# Fitting a minibinder to a DUF6877 protein

The surface this binder covered was mostly helical, with charged and polar side chains on one side and a hydrophobic stretch on the other. It belongs to a DUF6877 domain-containing protein from Ligilactobacillus. All structures and binding changes here were computed, not measured, and reflect how a prediction model judged each interface.

Target sequence: MTAKEKIVELLSKYSYPMSVVDDIRGRVGDFYLSGNSSDDNDPYLWQQVRYLENVKKFVLEMSE

Starting minibinder, 88 residues: MEEIFSSPDSIFRALLKAIKNPKKLKELFLELADKFSSEDFEELMIIFLRFLNDHDKEEDVEEYARIFSIIELLAILSEEKKKREKKQ

Here is the predicted structure of the unmutated complex.
């Protein structure tokens, strides 16, 4: 599973706050539009996976 | 002084300034526990997590651990506030 695919999976599976969804869409869009890389496994995209997993852990799961 | 507790962004900056000062951090957290709702704590946690995302390339492992400790304490305070809100 690529980092891009993991980002899509997390966003579809969990009810992230809209501010987080908007932030991630902006960061991922800027990544692909920048022309610096198009690698779906780029370390920057894995960085976004870690961000979403931390929000899930601390905000979504602990507030339950 | 009171202005720093009027918004999560101001509190975020104050906590970052105090990140290596356990005494000051404890003072700030005691005031937050008194003044912030569970929703305020959740917003503050997202601000810290966004900050970590912006600085994920930092080499200072100790600073990252301190920030995660702050986030964990914010999560505990958020849960405690939810319990108090339900008891009313």
């Amino acid at each position: 599973m690529t980092a891009k695919e993991k980002i899509v999976e997390l966003l579809s599976k969990y009810s992230y706050p809209m501010s987080v969804v908007d932030d991630i869409r902006g960061r991922v869009g800027d990544f692909y539009l920048s022309g610096n890389s198009s690698d779906d496994n780029d370390p920057y995209l894995w960085q976004q996976v870690r961000y979403l997993e931390n929000v899930k852990k601390f905000v979504l799961e602990m507030s339950e | 002084m009171e202005e720093i507790f009027s918004s999560p962004d101001s509190i975020f900056r104050a906590l970052l300034k105090a990140i290596k000062n356990p005494k000051k951090l404890k003072e700030l957290f005691l005031e937050l526990a008194d003044k912030f709702s569970s929703e305020d704590f959740e917003e503050l946690m997202i601000i810290f997590l966004r900050f970590l995302n912006d600085h994920d390339k930092e080499e200072d492992v100790e600073e990252y651990a301190r920030i995660f400790s702050i986030i964990e304490l914010l999560a505990i305070l958020s849960e405690e506030k939810k319990k108090r809100e339900k008891k009313q």

On the binder's third helix, M45, I46 and L49 met mostly hydrophobic target residues, while R50, N53 and D54 made polar contacts with the target's D23, R27, Q47 and Q48. The fourth helix covered the target's F58 and M62. Each variant was made by mutating the template, the best binder so far, and was compared with it.

## 1. E42T/I46L/N53A

E42T/I46L/N53A was a far poorer predicted binder than the starting design. It could not be placed reliably on the target. Alanine cannot form the side-chain hydrogen bonds that N53 made to the target's Q47 and Q48, a plausible cause, though the other mutations may have contributed.

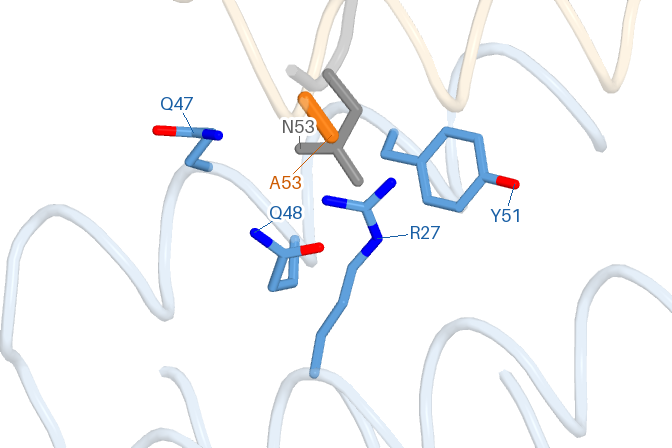
N53A laid onto the template's pose, with the old side chain in gray, the new one in orange and target residues R27, Q47, Q48 and Y51 in blue. The close-ups each come from a single predicted structure, whose polar contacts are dashed; the text counts only contacts that most of the models share.

## 2. M45I/E79A

With M45I/E79A, predicted affinity was higher. M45 had rested against the target's F58 and V59, whereas the shorter, branched isoleucine met only V59. Binder position 79 just grazed the target's M62 before and after. These contacts offered no clear reason for the gain. Both mutations entered the template.

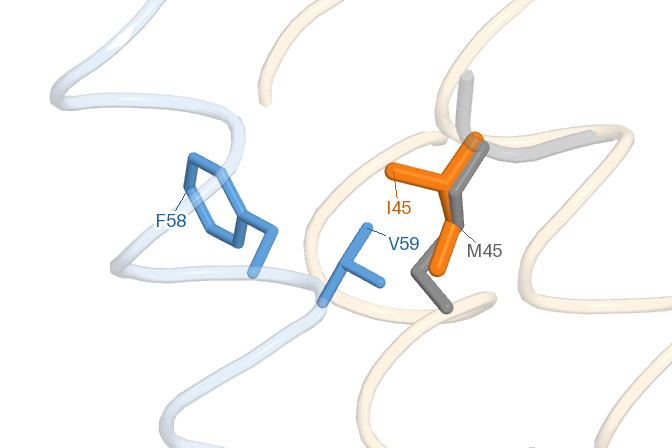
M45I beside the target's F58 and V59.

## 3. I45L/N53K/E72D

I45L/N53K/E72D was predicted to weaken binding greatly. No dependable pose emerged. In the template, I45 and E72 touched the target's V59 and F58 respectively, and N53 sat among its R27, Q47, Q48 and Y51. A positive lysine may fit badly beside that arginine, but its effect was not isolated.

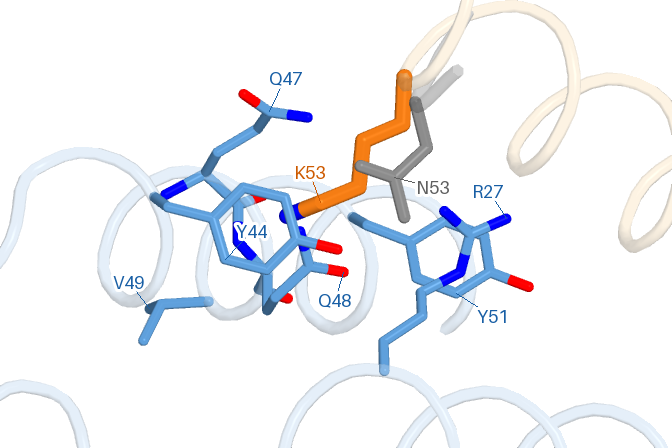
N53K laid onto the template's pose, near the target's R27, Q47, Q48 and Y51.

## 4. I46V/N53Y/A79L

Predicted affinity was much lower for I46V/N53Y/A79L. Its placement was uncertain. A bulky tyrosine may not fit the polar site that held N53, and valine may fall short of the target's P17 and V20, which I46 had reached.

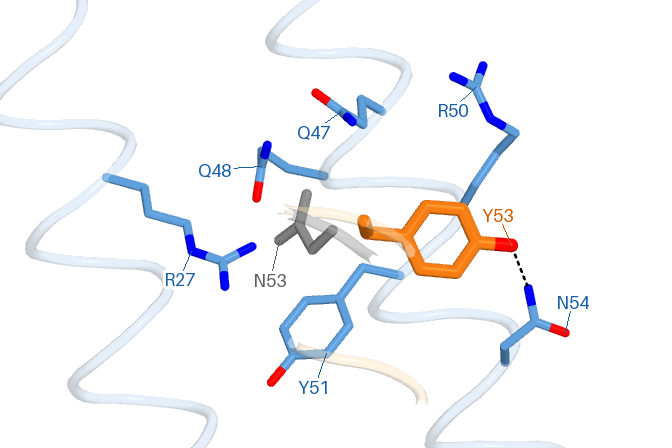
N53Y with the target's R27, Q47, Q48 and Y51.

## 5. I19V/I71A

I19V/I71A made a poorer predicted binder. Position 19, in a binder loop, had no lasting target contact with either side chain. I71 had leaned on the target's F58, which alanine hardly reached, so reduced cover of that aromatic ring was the likelier cause.

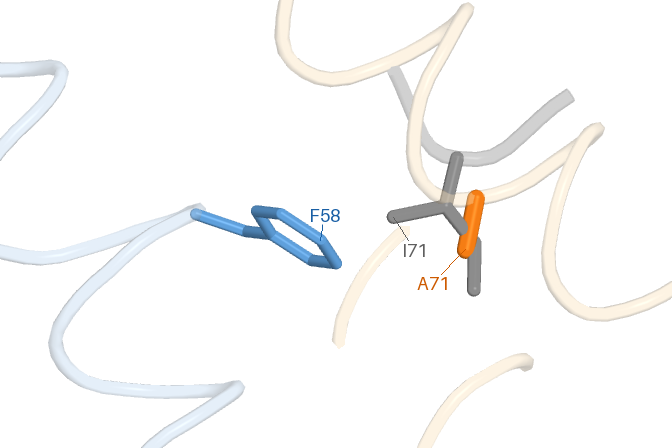
I71A next to the target's F58.

## 6. I46E/I71D/E72I

For I46E/I71D/E72I, predicted affinity was far lower. The variant had no trustworthy pose. Acids replaced the isoleucines that had covered the target's P17, V20 and F58, and burying charge against such nonpolar groups was probably costly.

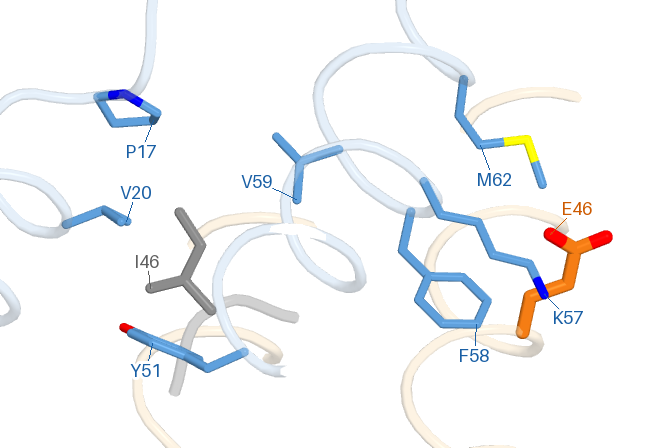
I46E laid onto the template's pose, with target residues including P17, V20 and Y51.

## 7. E42T

E42T left predicted affinity about the same, and the template was kept. On the third helix, E42 had touched the target's V59 and hydrogen-bonded to its S63. Threonine retained only the V59 contact, suggesting that the hydrogen bond added little.

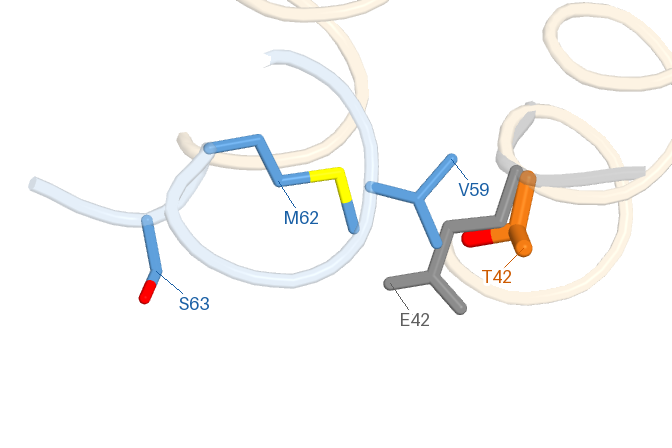
E42T near the target's V59, M62 and S63.

## 8. S78M

S78M was predicted to strengthen binding. Serine, on the fourth helix, had made no persistent target contact, while the longer methionine reached the target's V59 and M62. The added hydrophobic packing apparently outweighed the loss of the hydrogen bond between binder E42 and target S63. This variant became the template.

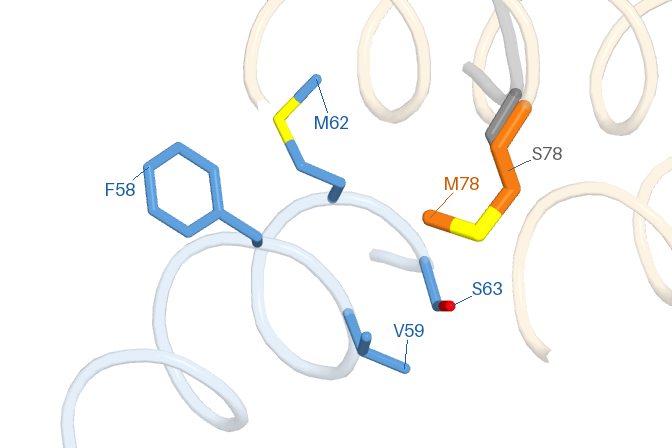
S78M with the target's F58, V59, M62 and S63.

## 9. D40Q/E72K

D40Q/E72K was about as good a predicted binder as the template and was not carried forward. Binder position 40 remained without a regular partner, and lysine at 72 lay against the target's F58 as glutamate had. That contact seemed indifferent to the sign of the charge, perhaps because both side chains have a nonpolar stem.

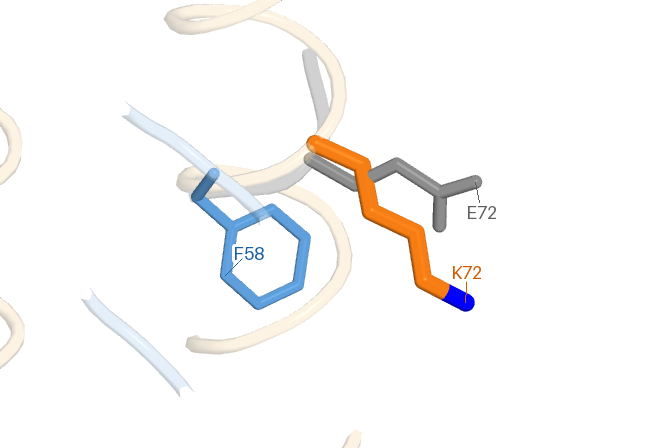
E72K beside the target's F58.

## 10. N53A/D56E/E72K

Predicted affinity was lower with N53A/D56E/E72K. A53 kept a backbone hydrogen bond to the target's Q47, but lost the side-chain bonds to Q47 and Q48 and the contact with target R27. In the binder's loop, E56 preserved the salt bridge to the target's R50, while K72 only brushed target F58. With E72K tolerated in variant 9, N53A was the main suspect.

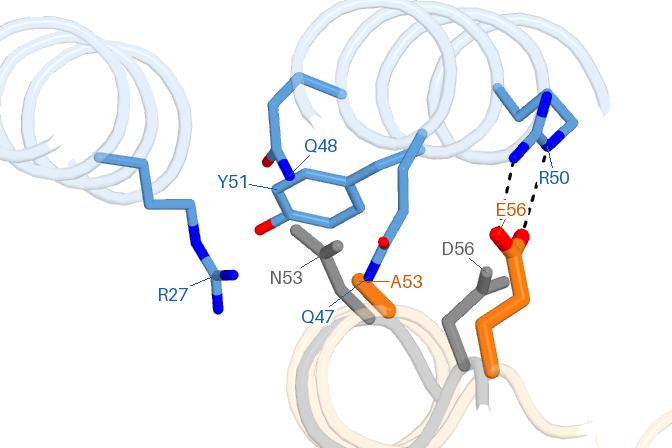
N53A and D56E among the target's R27, Q47, Q48, R50 and Y51.

## 11. I46H/R50W

I46H/R50W gave a much poorer predicted binder. Histidine touched the target's V59 instead of its P17 and V20. Tryptophan lay against the target's D23 and Y51 and hydrogen-bonded to the latter, but could not keep arginine's salt bridge to D23. The new contacts apparently did not compensate, and either mutation could have been responsible.

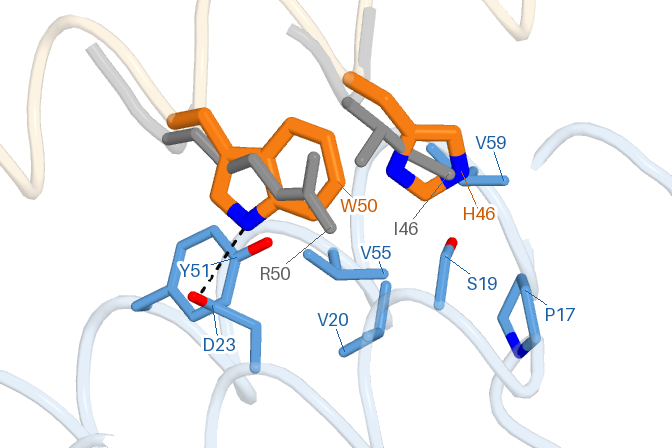
I46H and R50W with the target's P17, V20, D23, Y51 and V59.

## 12. I11V/E42T/D60S

I11V/E42T/D60S was a better predicted binder. Binder positions 11, in the first helix, and 60, in a loop, had no consistent target contact before or after. T42 only skimmed the target's V59, and the binder's R50 lost its salt bridge to target D23. The contacts did not explain the improvement. All three mutations joined the template.

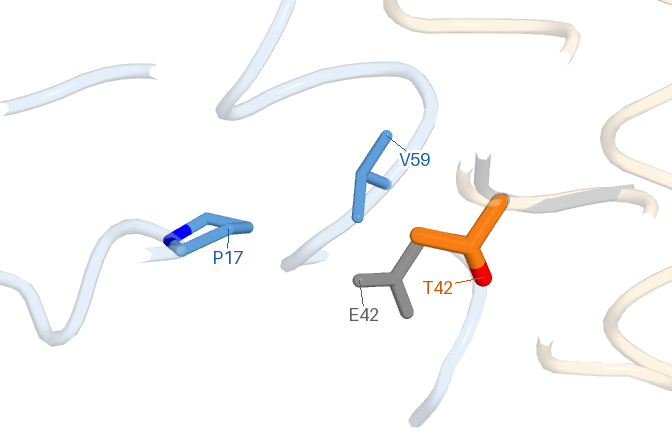
E42T with the target's P17 and V59.

## 13. L49V/D54V/F68L

L49V/D54V/F68L was predicted to weaken binding sharply. V49 kept leucine's partners, the target's Y51, N54 and V55, but the uncharged V54 lost the salt bridge to target R27. L68 still met the target's F58 but no longer its N54. Binder N53 also lost a hydrogen bond to target Q47, so the damage may have been shared between polar bonds and packing.

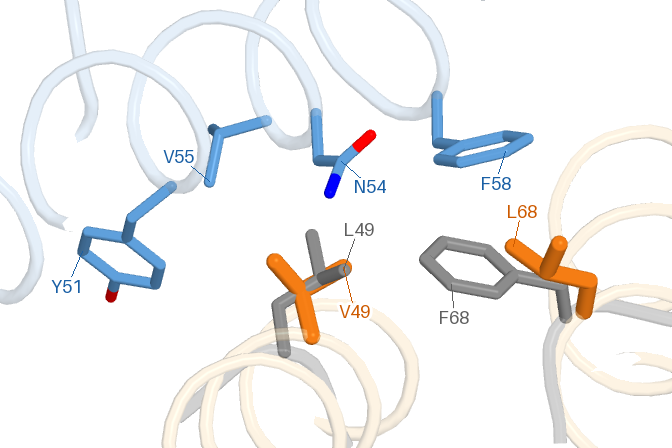
L49V and F68L near the target's Y51, N54, V55 and F58.

## 14. N53A/E59L/K81M

With N53A/E59L/K81M, predicted affinity was much lower. Binder positions 59 and 81 did not steadily engage the target in either form. Alanine at 53 again gave up the side-chain hydrogen bonds to the target's Q47 and Q48, the most direct explanation. The binder's R50 regained its salt bridge to target D23, but also came close to the like charge of target R27.

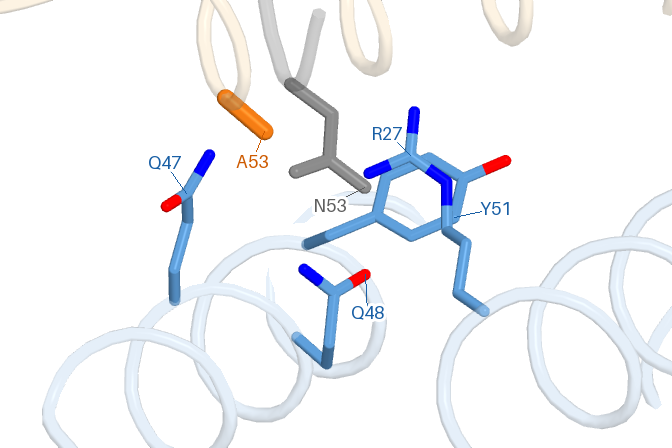
N53A among the target's R27, Q47, Q48 and Y51.

## 15. L49M/F68L

L49M/F68L was a far poorer predicted binder. Methionine kept all of leucine's contacts and added the target's F58, while L68 lost phenylalanine's hold on the target's N54 and F58. Together with variant 13, this hinted that the large ring mattered, although binder position 49 changed both times too.

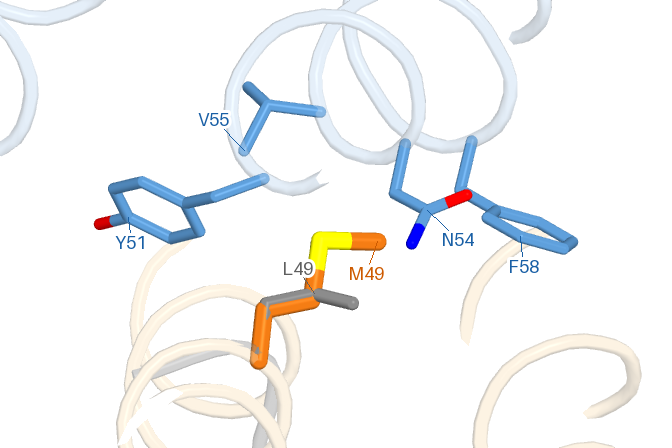
L49M beside the target's Y51, N54, V55 and F58.

## 16. I71A

On its own, I71A lowered predicted affinity. Alanine did not maintain isoleucine's contact with the target's F58, and although binder L49 now touched that ring, contacts with the target's D23, R27 and Q47 thinned. This supported the inference from variant 5 that binder position 71 needed hydrophobic bulk.

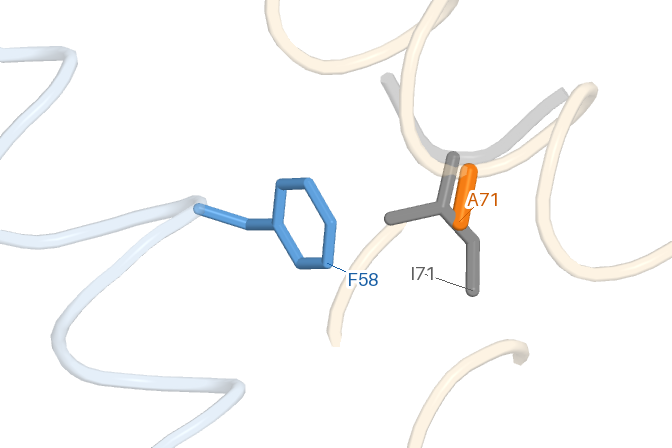
I71A with the target's F58.

## 17. L49S/I71E/A75L

Predicted affinity was far lower for L49S/I71E/A75L. No reliable binding arrangement was found. Serine and glutamate put polar groups where L49 and I71 had covered the target's Y51, V55 and F58. Leucine may also have crowded the space where A75 met the target's F58 and M62.

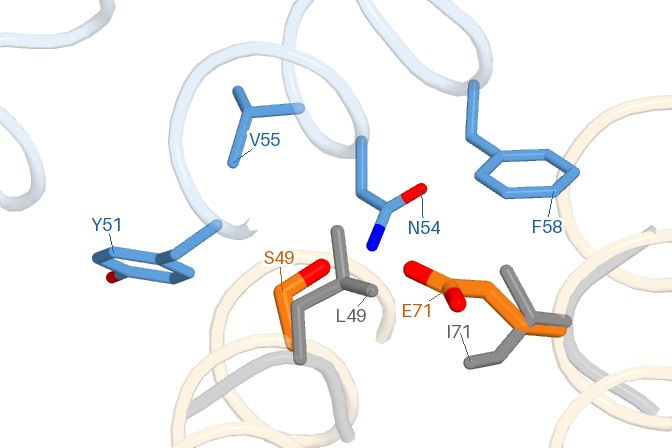
L49S and I71E laid onto the template's pose, near the target's Y51, N54, V55 and F58.

## 18. I45M

I45M, which restored the starting residue, was predicted to weaken binding greatly. Both side chains touched the target's V59, so the local contact did not explain the drop. Elsewhere, binder A75 lost target F58, binder N53 lost target R27, and binder R50 approached R27's positive charge while bridging to target D23. The stiffer isoleucine may have seated the helices more favorably.

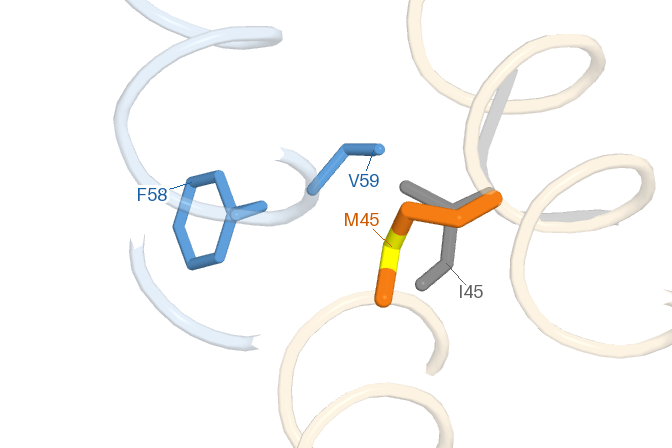
I45M beside the target's F58 and V59.

## The resulting design

The best design was variant 12, which carried I11V/E42T/M45I/D60S/S78M/E79A. It was a far better predicted binder than the starting design, with a confidently modelled interface.

Final sequence: MEEIFSSPDSVFRALLKAIKNPKKLKELFLELADKFSSEDFTELIIIFLRFLNDHDKEESVEEYARIFSIIELLAILMAEKKKREKKQ

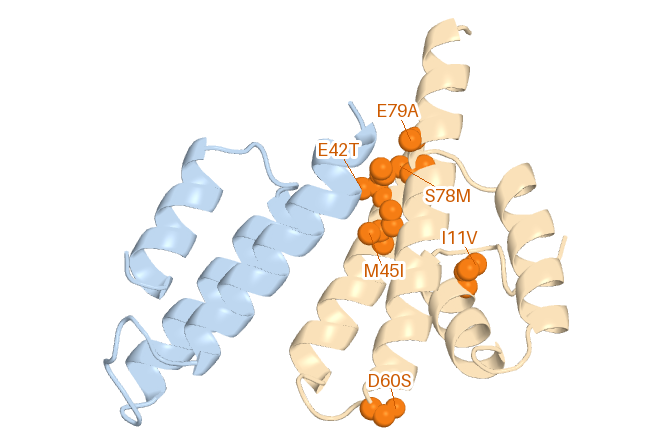
The whole final complex, with the target in pale blue, the binder in pale orange and side chains that differ from the start as orange spheres.

## What this target wants from a binder

The predictions favored close hydrophobic cover of the target's F58, V59 and M62. Single mutations gave the clearest evidence: on the binder, isoleucine was preferred to methionine at 45, isoleucine to alanine at 71, and methionine to serine at 78. Combined mutations more tentatively supported keeping the binder's aliphatic I46 and L49, aromatic F68 and small A75.

On the polar side, they favored asparagine at binder position 53, hydrogen-bonded to the target's Q47 and Q48. Every variant that replaced it fared worse, though each also carried other mutations. An acid at binder position 54, facing the target's R27, also looked useful, whereas the salt bridge to target D23 and the hydrogen bond from binder position 42 seemed dispensable.

The predictions argued against putting polar or charged side chains at binder positions 46, 49 and 71, shrinking those that cover the target's F58, or trading away the asparagine at 53.